The target is a bacterial N-acetyltransferase: MSEHVLKHNQKENKYEFHIDGHIAYITYDNQDGVLHLTHTIVPDALAGKGLAKKLTIAVMNEIELQGLKVQPQCSYIVAFMEKNPEYQHLQG

The starting nanobody, numbered sequentially along its chain: QLQLVESGGGLVQAGGSLRLSCTASGSAWSMGWFRQGPGKEREFVAVIWLEFGVLYYVDSVKGRFTISRDNAKNTLYLQMNSLKSEDTAVYYCAATLTRNGGPRYWGKGTRVTVSS

Folding the sequences together gives this model.
């Protein structure tokens, strides 16, 4: 599968994949080092490629690198955390 | 256990280029680079999550540094272009074996000095 670069858009509080002129992204609010993950958006043009899961995994790993914590608010990410217990240590 | 061996550091003039290599003794979940400048804490530079093919770069190096890999040799490269004096640091290869928050393994580092 092709490689993707995770982009951290700090001005808009988003983590993004830019693919073929489209942007898949996760939005957040940062509350004292706990990132509240509010929305997960994959445009229809990028549908069916597993990008929501790939983006969520990338974001969880980047948050761990930064020493931060998460609060899942988006329904996709809430379900992701239930299905993937290896990331539950990040909940703050 | 995972062993990491860096190479490719040296003295380079500002605006120049350098390629770092890191060879791992086995497969990893992630591989990447950190650096420690004089009088500074170690900071993240770049990473690849190998199974998913996702790359991430700190903003200060984006567009100038590029990760590439040779999976047959378990080797990660960091191509550093348009080097600046603030890129002067000891560069450390780092890797994790699993995605579940296990320990990070470190190389001994390779020094990069960028002269103005």
């Amino acid at each position: 599968m092709s490689e993707h670069v995770l982009k951290h858009n700090q001005k808009e509080n988003k983590y993004e994949f830019h693919i073929d002129g489209h942007i898949a992204y996760i939005t957040y609010d940062n509350q004292d080092g706990v990132l509240h993950l509010t929305h997960t958006i994959v445009p229809d043009a990028l549908a069916g490629k597993g990008l929501a899961k790939k983006l969520t995994i990338a974001v969880m790993n980047e948050i761990e690198l930064q020493g931060l914590k998460v609060q899942p608010q988006c329904s996709y990410i809430v379900a992701f955390m239930e299905k993937n217990p290896e990331y539950q240590h990040l909940q703050g | 256990q995972l062993q990491l061996v860096e190479s490719g550091g040296g003295l380079v003039q500002a605006g120049g280029s350098l390629r770092l290599s890191c060879t791992a003794s086995g497969s990893a979940w992630s591989m990447g680079w950190f650096r420690q400048g004089p009088g500074k804490e170690r900071e993240f530079v770049a990473v690849i999550w190998l199974e998913f093919g996702v790359l991430y770069y700190v903003d200060s190096v984006k567009g100038r540094f590029t990760i590439s890999r040779d999976n047959a040799k378990n080797t990660l490269y960091l191509q550093m272009n348009s080097l600046k004096s603030e890129d002067t640091a000891v560069y450390y290869c780092a890797a994790t074996l699993t995605r579940n928050g296990g320990p990070r393994y470190w190389g001994k580092g390779t020094r990069v000095t960028v002269s103005s």

All structures and binding effects described here were computed, and none has been tested at the bench.

## W49T with R99K

The first variant, carrying W49T and R99K, was predicted to weaken binding sharply. In the starting binder, W49 packed against target N61 and E62, while R99 lay against target E86 and Y87 and formed a salt bridge with E86. The variant had no reliable pose, and the effects of the two mutations could not be separated.

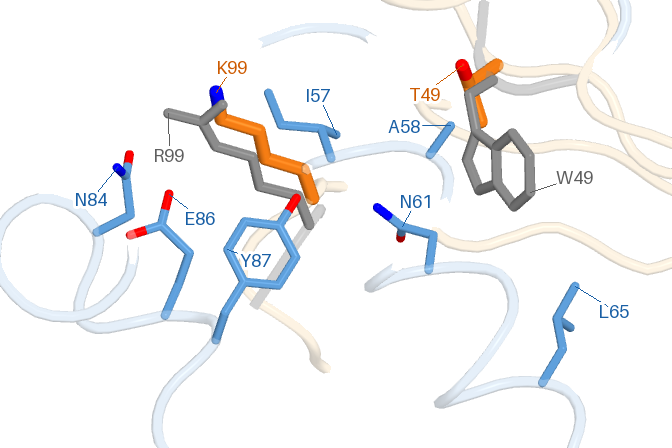
W49T and R99K are overlaid on the parent pose, with old side chains in gray, new ones in orange, and target residues including N61, E86 and Y87 in blue. Dashes in these pictures mark polar contacts in a single prediction; some don't hold up in repeat predictions, and the text doesn't count them.

## V54W

V54W came out far behind in the prediction. The binder's valine had nestled among target F17, K54 and A58, where a strand meets a helix. Tryptophan gave no convincing complex, probably because it was too bulky for that space.

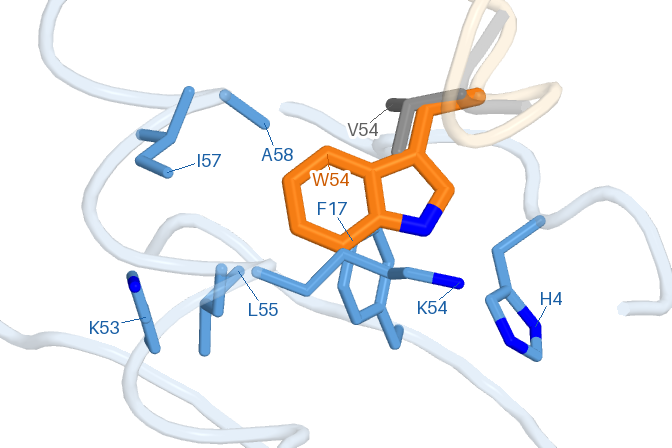
V54W is overlaid on the parent pose near target F17, K54 and A58.

## L55R

The calculation strongly disfavored L55R. Binder L55 had packed against target E3 and V5, while its backbone hydrogen-bonded to the backbones of target H4 and L6. With arginine the pose became uncertain, suggesting that this pairing benefited from a nonpolar side chain.

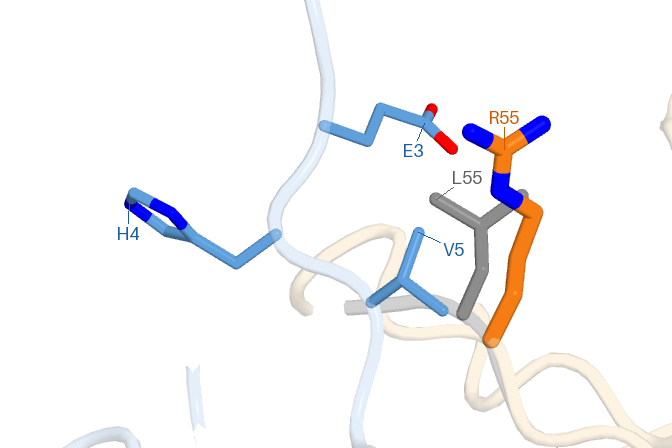
L55R is shown with target E3, H4 and V5.

## L55S

L55S was also predicted to weaken binding greatly. No dependable pose emerged, perhaps because the small, polar serine could not cover target V5 as leucine had.

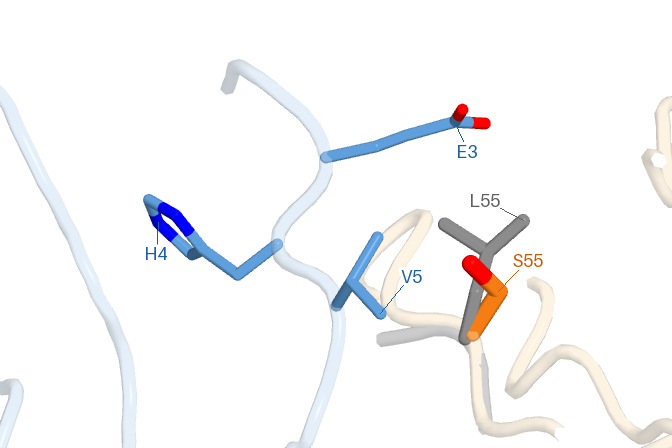
L55S is overlaid on the parent pose beside target E3, H4 and V5.

## N100A with G101N

Together, N100A and G101N were predicted to strengthen binding. Binder A100 kept the asparagine's contact with target E86 and added Y87, while N101 rested against target H89, which the glycine had only grazed. Elsewhere, binder W49 gained contact with target A58, and binder W29 lost its packing against target I57 and its hydrogen bond to N61. Neither mutation could be credited alone, and both passed into the parent sequence, the basis for subsequent variants.

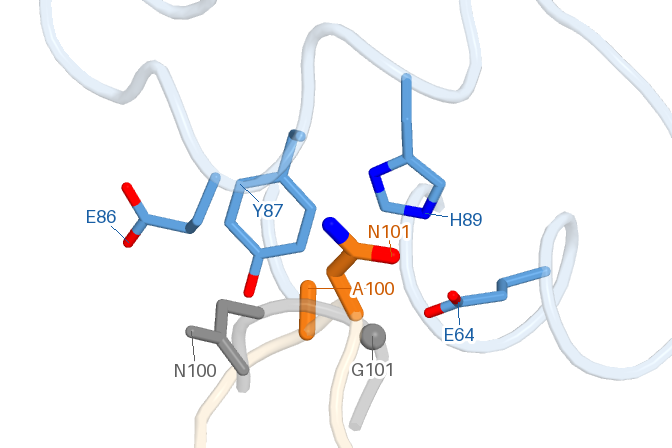
N100A and G101N are shown with target E64, E86, Y87 and H89.

## W29D

W29D fell far behind the new parent sequence in the prediction. Binder W29 now only brushed target I57, N61 and Y87, so lost contacts hardly explained why the variant lacked a reliable pose. Aspartate's negative charge may have been unwelcome on a target face with several glutamates.

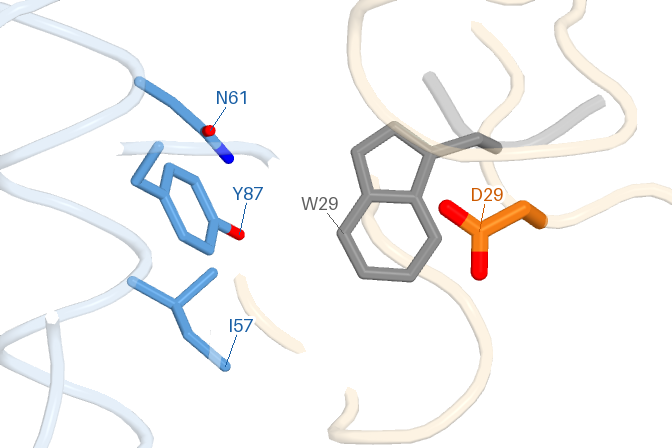
W29D is shown with target I57, N61 and Y87.

## W49T

On its own, W49T was heavily disfavored by the calculation. The binder's tryptophan had spread across target A58, N61 and E62, a stretch of helix that threonine was probably too small to cover. This mutation was enough to leave the pose uncertain even without R99K.

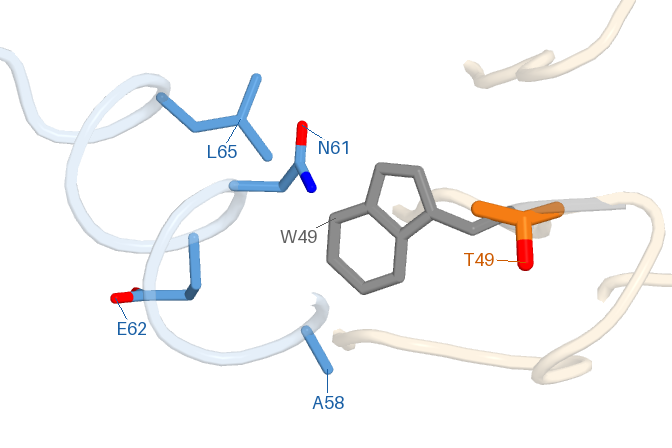
W49T is overlaid on the parent pose near target A58, N61, E62 and L65.

## W29N

W29N came out ahead in the prediction and joined the parent sequence. The tryptophan's glancing contacts gave way to an asparagine with no consistent target contact, so the benefit may have been indirect. Binder N101 gained packing and a hydrogen bond with target E64. Meanwhile, binder R69 and R99 lost their salt bridges to target E3 and E86, respectively, and binder A100 lost contact with E86. Asparagine resembles aspartate in size, which supported charge as the problem with W29D.

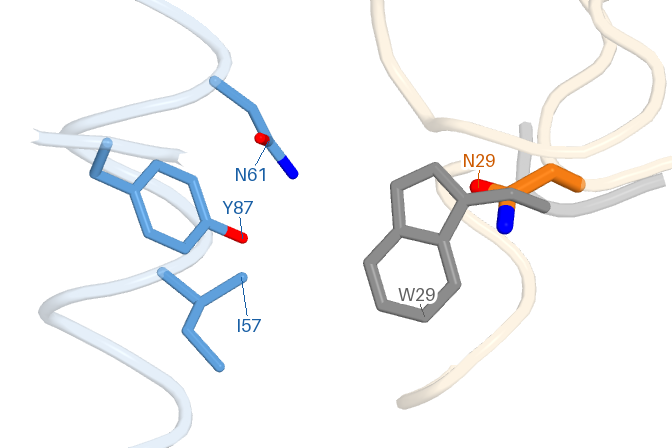
W29N is shown with target I57, N61 and Y87.

## W49Y

W49Y was predicted to weaken binding substantially. Tyrosine kept an aromatic ring where the binder had met target A58, N61 and E62, yet produced no trustworthy pose. The helix seemed to need the broader surface of tryptophan's fused rings.

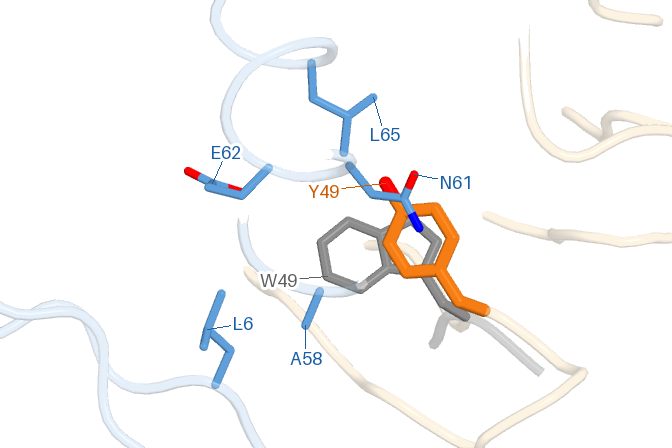
W49Y is shown with target A58, N61, E62 and L65.

## F52Q

F52Q came out about level in the prediction and was not kept. Binder F52 had touched target K54 and I57, whereas glutamine retained only I57. The salt bridge between binder R69 and target E3 also returned. An aromatic ring appeared to be optional here.

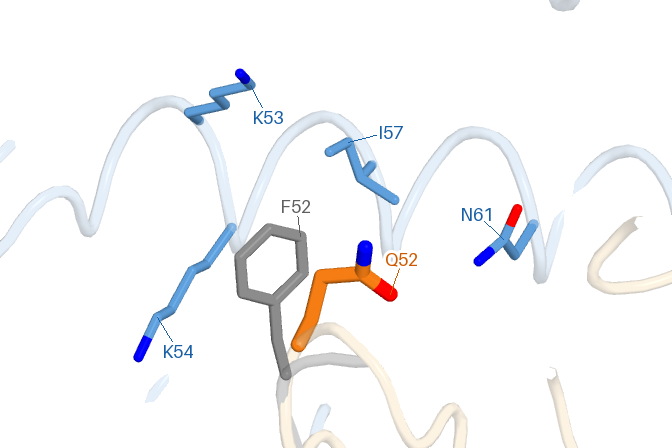
F52Q is shown with target K53, K54, I57 and N61.

## R99Y

The calculation strongly disfavored R99Y. By this point binder R99 made only marginal contact with target E64 and E86, too little to explain why tyrosine left the pose unresolved. Arginine may have supplied a longer-range attraction to these acidic residues.

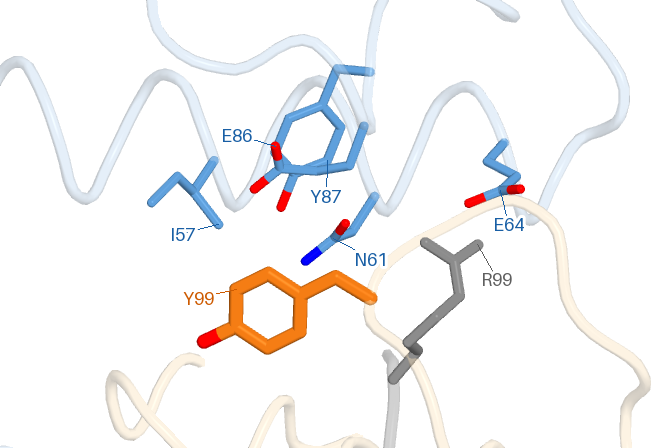
R99Y is shown with target E64, E86 and Y87.

## L55G

L55G trailed the parent sequence by a wide margin in the prediction. Glycine removed the side chain that had covered target V5, and no reliable complex emerged. Its flexibility may also have destabilized the backbone pairing with target H4 and L6.

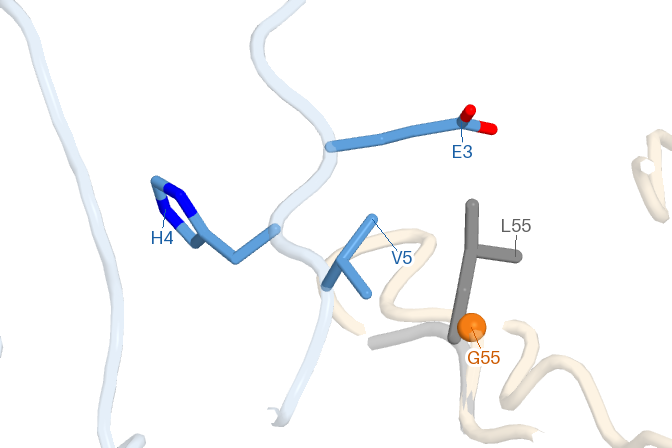
L55G is overlaid on the parent pose beside target E3, H4 and V5.

## W49K with Y56H

Combining W49K and Y56H was predicted to weaken binding severely. Binder W49 had covered target A58, N61 and E62, while Y56 packed against target L6 and E62 and hydrogen-bonded to the latter. The variant could not be placed with confidence. Losing tryptophan may have been sufficient, given the other mutations at 49, so the effect of Y56H remained unknown.

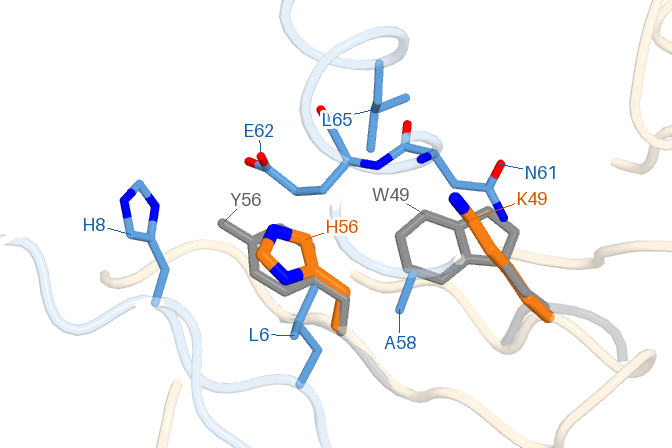
W49K and Y56H are overlaid on the parent pose near target L6, A58, N61 and E62.

## L55D

L55D was strongly disfavored by the calculation and gave no clear pose. Aspartate was probably a poor substitute for leucine against the nonpolar target V5, and nearby target E3 may have repelled it.

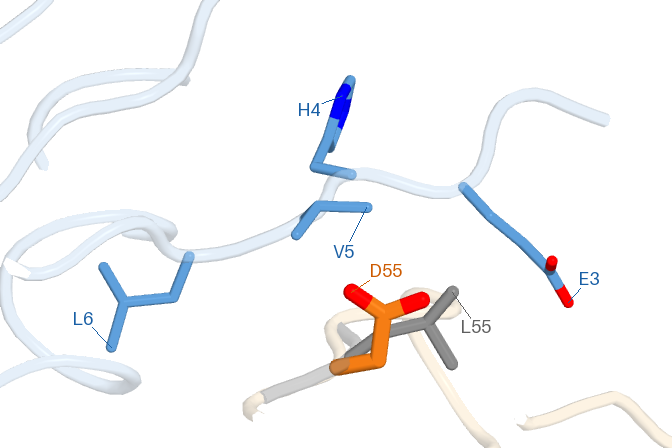
L55D is overlaid on the parent pose beside target E3, H4, V5 and L6.

## L55Q

L55Q came out far behind in the prediction, although glutamine kept the backbone bonds to target H4 and L6 and the contact with V5. Binder G53 lost its backbone bond to target H4, binder W49 its contact with target A58, and binder N101 its hydrogen bond to target E64. New interactions from binder R99 to target N84 and E86 apparently did not compensate. Leucine may have helped to seat the wider interface.

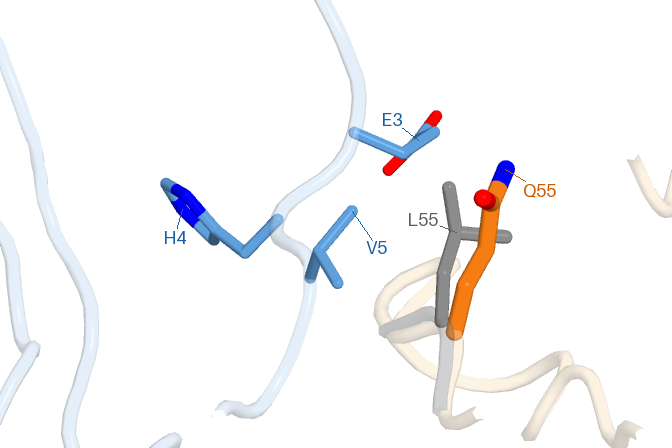
L55Q is shown with target E3, H4 and V5.

## F52L

F52L was favored by the calculation and was kept. Leucine preserved the phenylalanine's contacts with target K54 and I57 and added A58, suggesting that its branched shape fitted the helix better. Binder V54 also packed against target K54, binder D59 gained a hydrogen bond to target Q10, and binder R69 recovered its salt bridge to target E3.

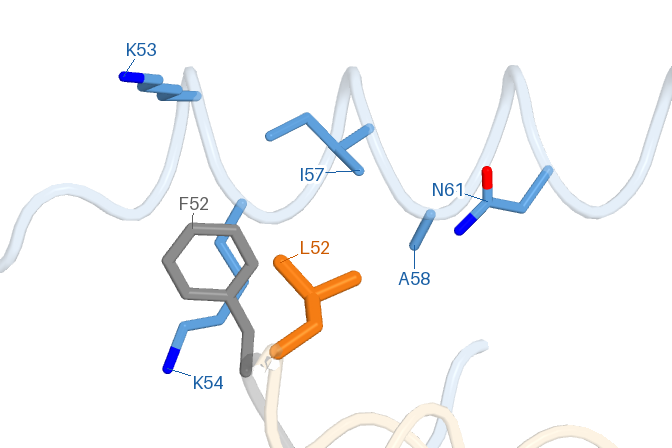
F52L is shown with target K54, I57 and A58.

## What the predictions favor

The best design carried W29N, F52L, N100A and G101N, and came out far ahead of the start with a confidently modeled interface.

Its sequence: QLQLVESGGGLVQAGGSLRLSCTASGSANSMGWFRQGPGKEREFVAVIWLELGVLYYVDSVKGRFTISRDNAKNTLYLQMNSLKSEDTAVYYCAATLTRANGPRYWGKGTRVTVSS

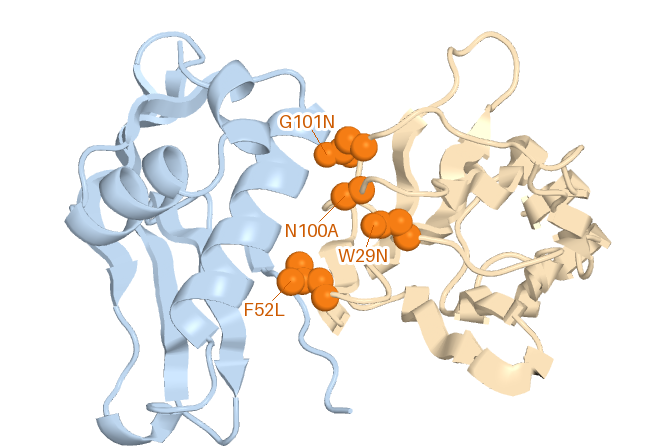
The final complex is shown with the target in pale blue, the binder in pale orange, and side chains that differ from the start as orange spheres.

The predictions favored a binder that gripped both the target's N-terminal segment and the helix running through K54 to L65. Binder G53 and L55 paired with that segment's backbone, while L55 and Y57 covered target V5. Leucine was clearly preferred at 55 over glycine and every polar or charged replacement tried.

Along the helix, the preferred binder side chains were a broad tryptophan at 49, a compact valine at 54 and a branched, nonpolar leucine at 52. Binder F44 covered target L65, and polar links ran from binder Y56, N101, D59 and R69 to target E62, E64, Q10 and E3, respectively, though none of these binder positions was tested alone.

At the binder's margins, the calculation favored neutral asparagine over aspartate at 29, and arginine over tyrosine at 99. In the center of the interface, it argued against shrinking W49, crowding position 54 with a large ring, or giving up the nonpolar side chain at 55.